Side-chain replacements in a nanobody against very short patch repair endonuclease

The target is very short patch repair endonuclease from Roseobacteraceae: MADPLTPEQRKKVMRSNKGKNTKLELAVRKGLYARGLRYRLHGSGALGSPDLVFKKRRVVVFIHGCFWHQHPGCPKAAKVAQGREPKWAVKFKDNVARDKKNIEAALAAGFRVAVVWECAIEQKRKSSDKREATLDFLAEWITNRADRKIIEIG

The starting nanobody, numbered sequentially along its chain, is: DVQLVESGGGLVQPGGSLRLSCAASGRTSKYASYGWFRQAPGKAREFVVAINFLGDTYDAVSLEGRFTISRDNAKNTVYLQINSLRPEDTAVYYCASDQFEVSSKLRDPSAWDYWGQGTLVTVSS

Co-folded model of the target and the binder:
């Protein structure tokens, strides 16, 4: 019988996920800054609390860890989706519901929304081109493409 | 606008293999996603497989991995490799392109901006 995480194990998992999410956010921030884009960090709750706000261009960006935000069809979320991690099921169901509500808030406020998944920006030896392609597309969509109000990358 | 032209359909024996091509032209994007759908007589159009510009692929689980998509960006061409063909694979196969969607909604036919006219695959019984 697999026991749930101990309090200390849970804290370690939370610290590890926080550090990874910080690295993902930084990678996107640096990449967009290098491409000439300027933003505000951590938008208000009225905009759905996005990670990045491009106020002039009316764009918000959500950067989602695939495990924490339960990316559909992604290997990083597979154990919870398969019922193999029941200890996370309620928390991640709440996260998914909050993500939907946050996206709807941004759209209702008249902003375009990009959701950037961890698997589209994480850097691996074979996938270094993937991060750059994601950032190129995201920058182009922010700057020049207004015909799609919401996109997901990953 | 984008034009998609499928080719490679025809009559094949059960257990055989077939490779379909989809040539994209016009105002294509290096950020486009491409997909294959199929429609058997009397049935709804069904998702087969897709590939986004990042190289990630998505397939229909019910097809048991027999269908593989690939793309050649230099030729603006997308391929569908079909292996271990069965009579139930008989259908018109459609290529589709979405110039903006990179994610999980690729399984939904309504998410695709452009469609080819289709190529018929017949698997003899």

All structures and changes in binding described here are computed predictions, not measurements.

The first candidate changes serine 103 to tyrosine in CDR3, the binder's third variable loop, and predicted binding is lower. A small hydroxyl side chain becomes a bulky aromatic one, but neither version docks reliably, so contacts cannot explain the result. The starting design remains the incumbent, the best design so far, on which each candidate is built.

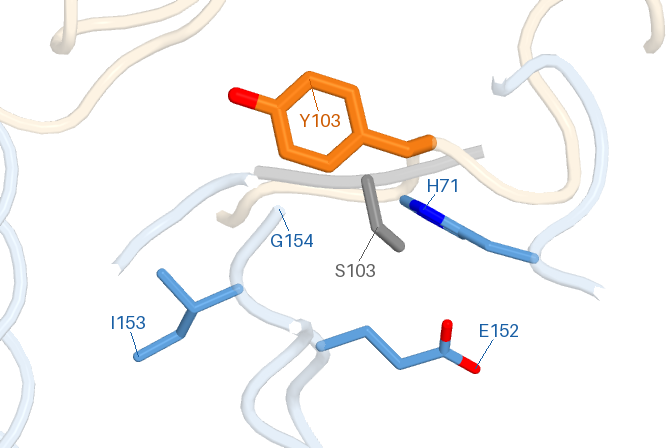
Serine 103 to tyrosine, with the old side chain gray, the new one orange, and target His71, Glu152, Ile153 and Gly154 blue. In every panel, a dashed line is a polar contact in that particular model; the text counts only contacts that most of the models share.

Once leucine 54 to aspartate is introduced in CDR2, the nanobody becomes a weaker binder in the prediction. The replacement trades hydrophobic surface for negative charge, but with no trustworthy placement before or after, the cause stays open.

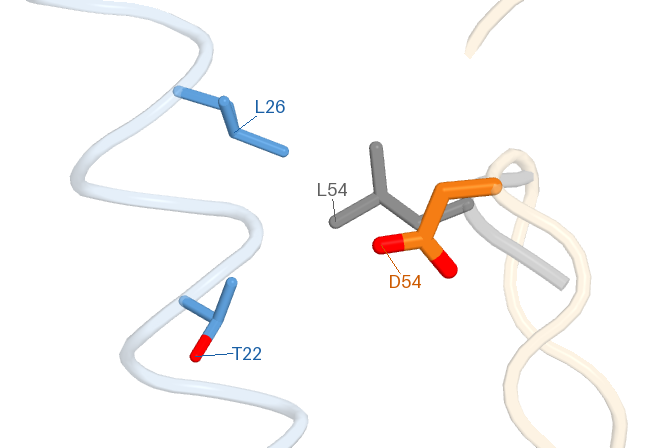
Leucine 54 to aspartate, with the old binder overlaid on the new pose beside target Thr22 and Leu26.

Relative to the incumbent, tyrosine 58 to leucine in CDR2 is expected to bind worse. A ring and its hydroxyl are removed, though the docking is too uncertain to say what they touched.

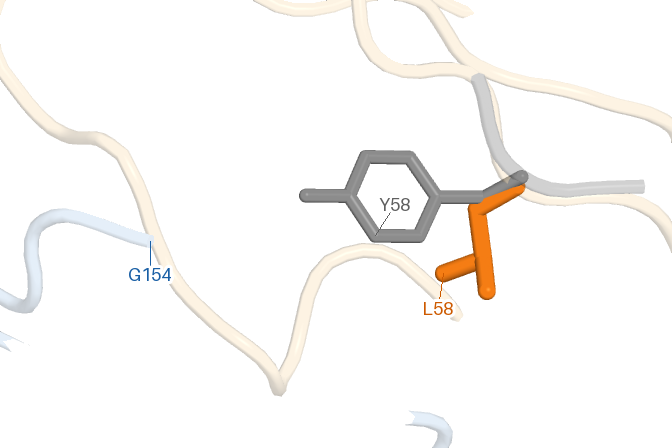
Tyrosine 58 to leucine, with target Gly154.

The candidate changing tyrosine 31 to valine in CDR1 is predicted to be affinity-lowering. Valine has far less reach, but again there is no dependable interface to interpret.

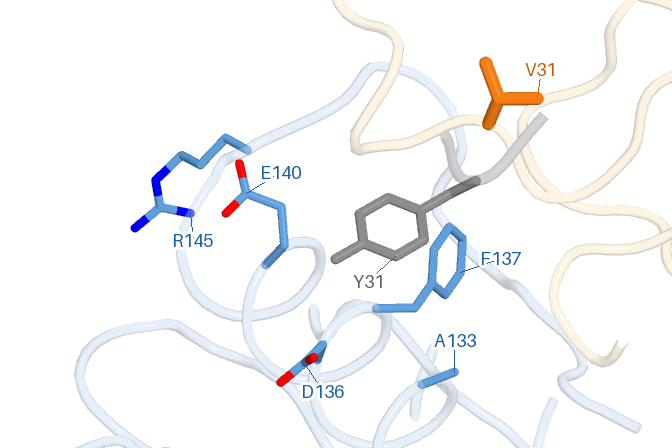
Tyrosine 31 to valine, with target Ala133, Asp136, Phe137 and Glu140.

For glutamate 101 to proline in CDR3, predicted binding is higher. The previously unsettled binder now takes a defined position, with its Pro101 against target Phe137. Proline removes a charge beside an aromatic ring and restricts the loop's backbone, and either effect could help. This candidate becomes the incumbent.

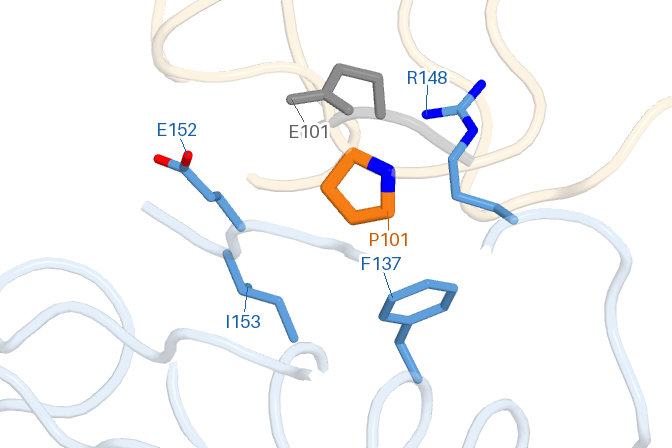
Glutamate 101 to proline, with target Phe137, Arg148, Glu152 and Ile153.

With phenylalanine 53 to valine in CDR2, the nanobody is modelled as a far weaker binder. Its Phe53 lies against target Ala133, Phe137 and Ile153, whereas the valine version finds no reliable placement. This hydrophobic patch, spanning a helix and a strand, seems to need the broad ring.

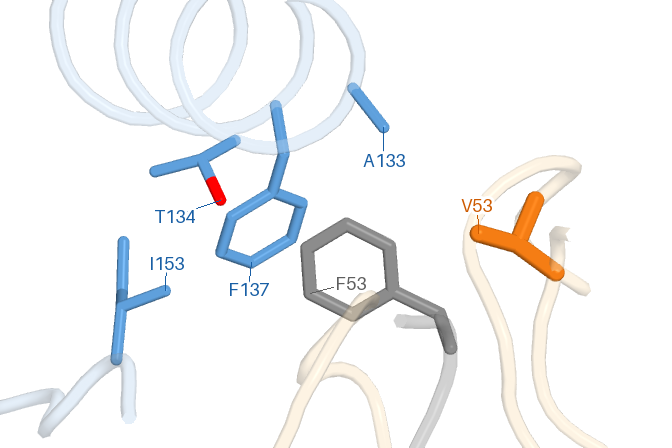
Phenylalanine 53 to valine, with target Ala133, Thr134, Phe137 and Ile153.

Compared with the incumbent, phenylalanine 100 to tyrosine together with valine 102 to asparagine is predicted to bind better. In CDR3, Tyr100 keeps the old ring's contacts with target Phe137, Trp141, Ala146 and Arg148 and adds Ile151. Binder Val102 only grazes target Glu152, and Asn102 grazes both Glu152 and Arg148. Nearby, the backbones of binder Pro101 and target Glu152 form a hydrogen bond, and the backbone of binder Ser104 also bonds to that glutamate. The loop appears better seated, although neither replacement can be credited alone. Both are carried forward.

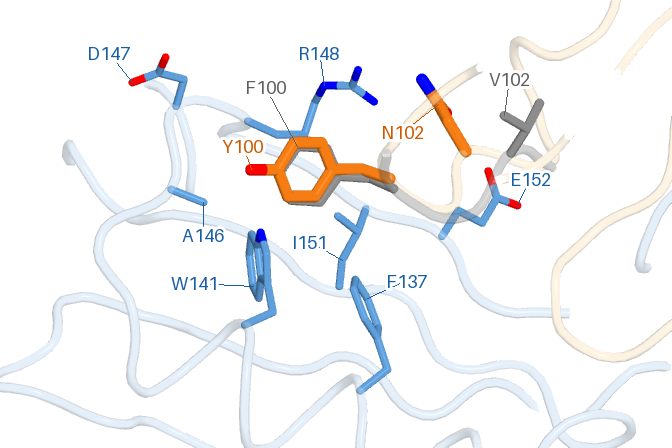
Phenylalanine 100 to tyrosine and valine 102 to asparagine, with target Phe137, Trp141, Arg148, Ile151 and Glu152.

Leucine 54 to isoleucine is computed to lower affinity. Both side chains rest on target Ala120 and Lys130, so the contacts do not explain the difference. Branching closer to the backbone may fit less comfortably.

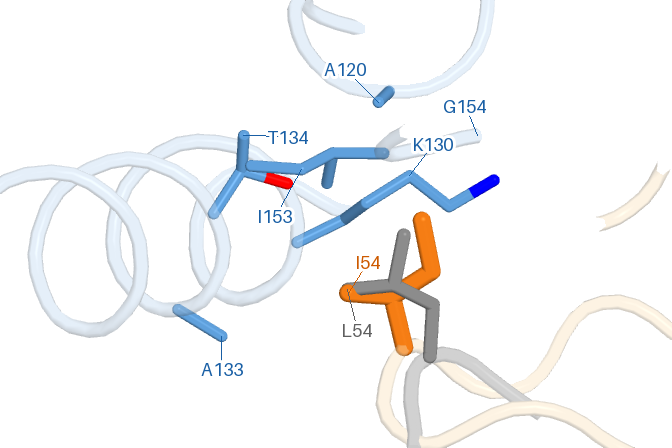
Leucine 54 to isoleucine, with target Ala120, Lys130, Ala133 and Ile153.

For tyrosine 31 to glutamate, modelled binding is much lower. Glutamate still touches target Phe137, as tyrosine does, but binder Tyr100 loses its contact with that ring, and the backbone bond from binder Ser104 to target Glu152 disappears. A carboxylate may be poorly suited beside Phe137 and the target's acidic Asp136 and Glu140.

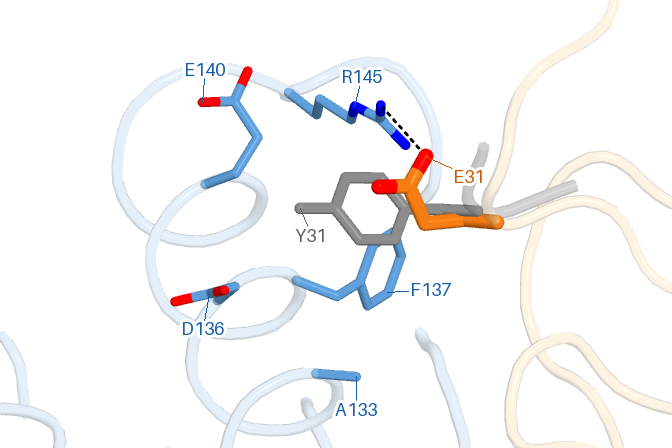
Tyrosine 31 to glutamate, with target Asp136, Phe137, Glu140 and Arg145.

Once leucine 54 to alanine is introduced, the nanobody is expected to bind more weakly. Alanine retains the contact with target Lys130 but no longer reaches Ala120. Binder Asp56 gains packing against Lys130 and binder Tyr100 a hydrogen bond to target Asp147, while binder Ser104 loses its backbone bond to target Glu152. Taken with aspartate and isoleucine, this suggests that leucine's length, shape and nonpolar character all matter.

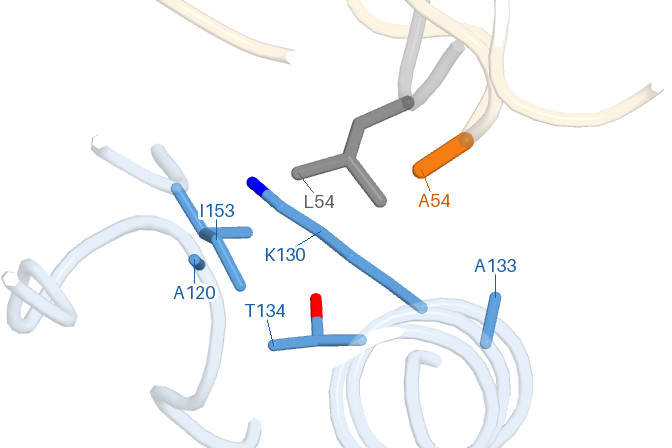
Leucine 54 to alanine, with target Ala120, Lys130, Thr134 and Ile153.

Relative to the incumbent, phenylalanine 53 to asparagine with serine 103 to glycine is predicted to bind far worse. Beforehand, binder Phe53 covers the hydrophobic patch, and binder Ser103 hydrogen-bonds to target Glu152 and the backbone of target Gly154. Afterward, no convincing complex emerges. Lost ring packing, a lost hydroxyl and a more flexible loop could each contribute.

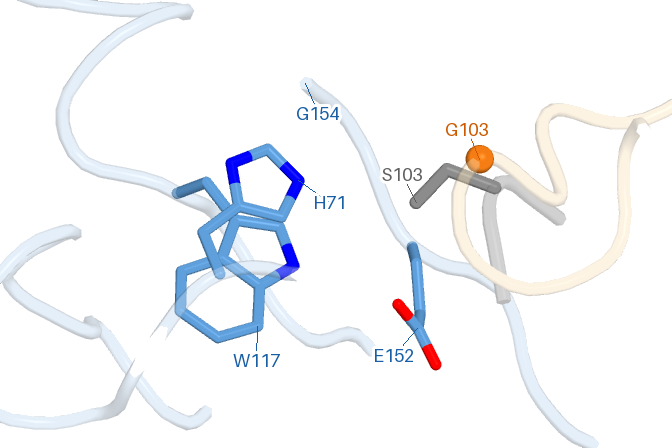
Serine 103 to glycine, with target His71, Trp117, Glu152 and Gly154.

The pairing of proline 101 to glutamine and asparagine 102 to aspartate is predicted to be affinity-lowering. Binder Pro101 sits against target Phe137 and Ile153 and bonds to the backbone of Glu152, whereas Gln101 merely brushes Glu152. Where binder Asn102 makes only light contact, Asp102 presses against that glutamate, bringing two negative charges together. Hydrogen bonds from binder Ser103 to target Gly154 and from binder Ser104 to Glu152 also vanish. Repulsion and a loosened loop are both plausible causes, and this candidate cannot separate them.

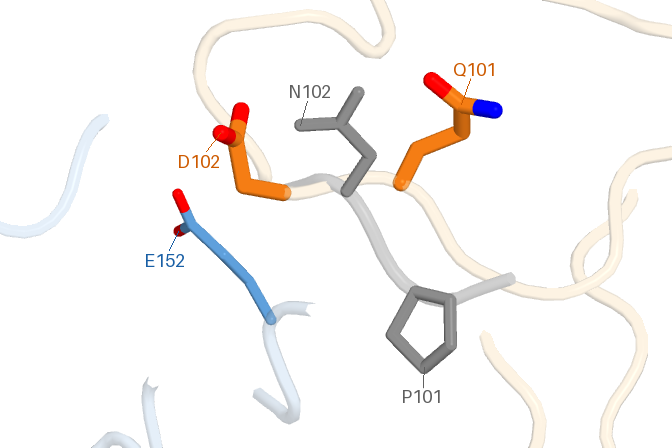
Proline 101 to glutamine and asparagine 102 to aspartate, with the old binder overlaid on the new pose beside target Glu152.

For phenylalanine 53 to leucine with tyrosine 100 to glycine, computed binding is much lower. The incumbent's two rings both touch target Phe137 and between them cover Ala133, Trp141, Ile151, Ile153 and neighbouring residues. Without them the docking becomes uncertain. Losing so much packing surface is a likely cause, though each replacement's share is unknown.

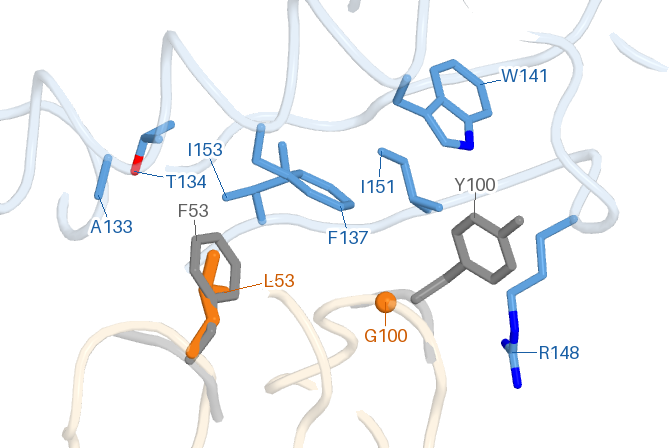
Phenylalanine 53 to leucine and tyrosine 100 to glycine, with target Ala133, Phe137, Trp141, Ile151 and Ile153.

With asparagine 52 to phenylalanine in CDR2, the nanobody becomes a far weaker binder in the prediction. Its Asn52 has no consistent target partner, and the new ring only skims target Gly154. Meanwhile binder Pro101 loses contact with target Ile153, and binder Ser104 loses its backbone bond to target Glu152. The added bulk may displace CDR3, so a residue without contacts is not necessarily free to change.

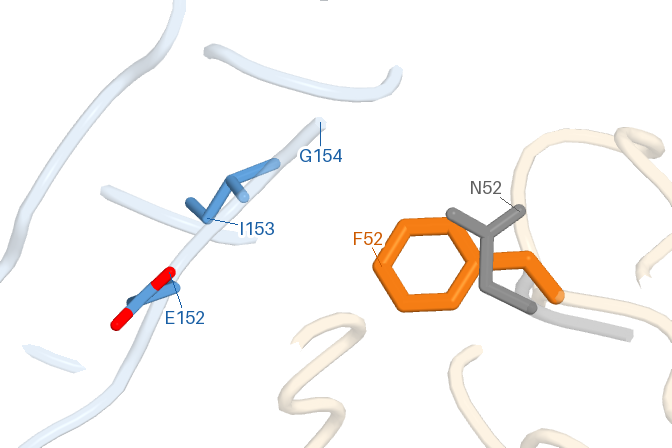
Asparagine 52 to phenylalanine, with target Glu152, Ile153 and Gly154.

Against the incumbent, tyrosine 31 to leucine is expected to bind far worse. Tyrosine leans on target Phe137, while the leucine version has no dependable placement. Since valine and glutamate also fare worse, the position seems to need tyrosine's ring, its hydroxyl or both, beyond simple hydrophobicity.

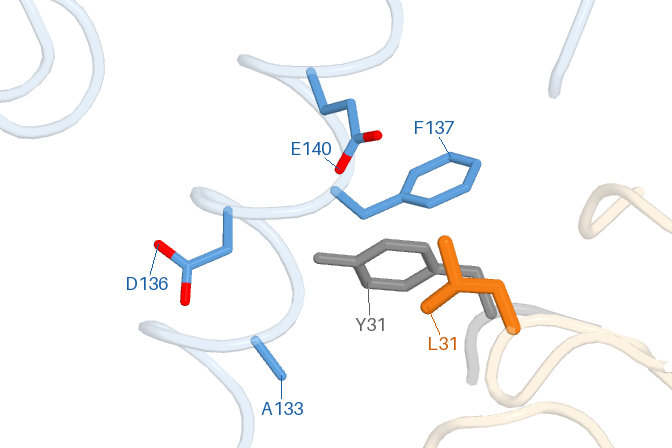
Tyrosine 31 to leucine, with target Ala133, Asp136, Phe137 and Glu140.

Aspartate 56 to asparagine in CDR2 is predicted to be strongly affinity-enhancing. A salt bridge with target Lys130 gives way to hydrogen bonds with that lysine and the backbone of target Gly154. Binder Asn52 now bonds to the Gly154 backbone too, binder Tyr58 meets target Gly73, and binder Ser103 exchanges its bond to Gly154 for one to target His71. Gly154 ends the target chain, so a neutral amide that can donate hydrogen bonds may suit its terminal oxygens better than a negative charge does. The replacement is kept.

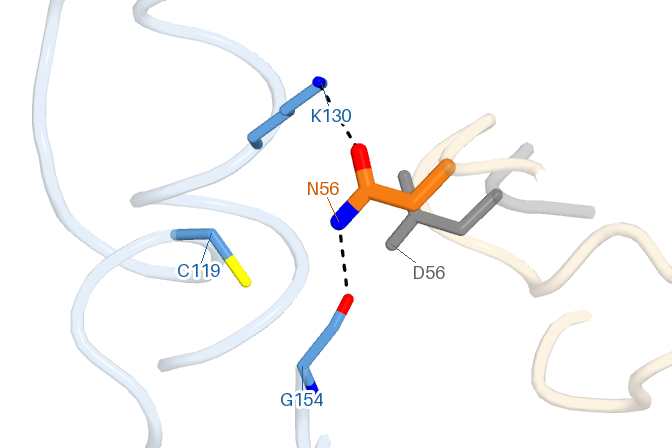
Aspartate 56 to asparagine, with target Cys119, Lys130 and Gly154.

This candidate is the best overall, combining aspartate 56 to asparagine, phenylalanine 100 to tyrosine, glutamate 101 to proline and valine 102 to asparagine. Its interface is modelled with confidence, and it is predicted to bind far better than the start.

Its sequence is: DVQLVESGGGLVQPGGSLRLSCAASGRTSKYASYGWFRQAPGKAREFVVAINFLGNTYDAVSLEGRFTISRDNAKNTVYLQINSLRPEDTAVYYCASDQYPNSSKLRDPSAWDYWGQGTLVTVSS

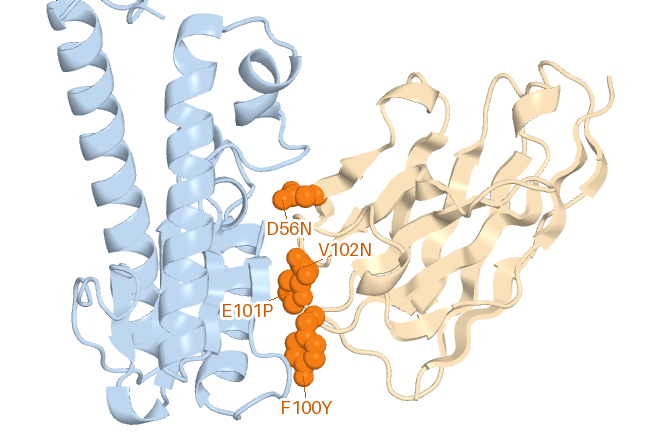
The whole final complex, with the target pale blue, the binder pale orange and the side chains that differ from the start as orange spheres.

The predictions favor a binder that covers the hydrophobic surface around target Phe137 and Ile153, using phenylalanine at binder position 53, proline at 101 and tyrosine at 31, which in the final model also hydrogen-bonds to target Glu140. Binder Tyr100 extends this cover to target Trp141 and Ile151, and binder Leu54 to target Ala120 and Lys130. Around that core, they favor small, neutral polar side chains. Binder Asn52 and Asn56 bond to the backbone of target Gly154, while binder residues 101 to 103 pair with the backbone of target Glu152 and binder Ser104 adds a further hydrogen bond to it. Binder Asp98 and Asp113 form salt bridges with target Arg148, although no candidate tests them. The predictions disfavor giving up the aromatic rings, reshaping Leu54, adding bulk at binder position 52, and placing acids at 31, 54, 56, 101 or possibly 102.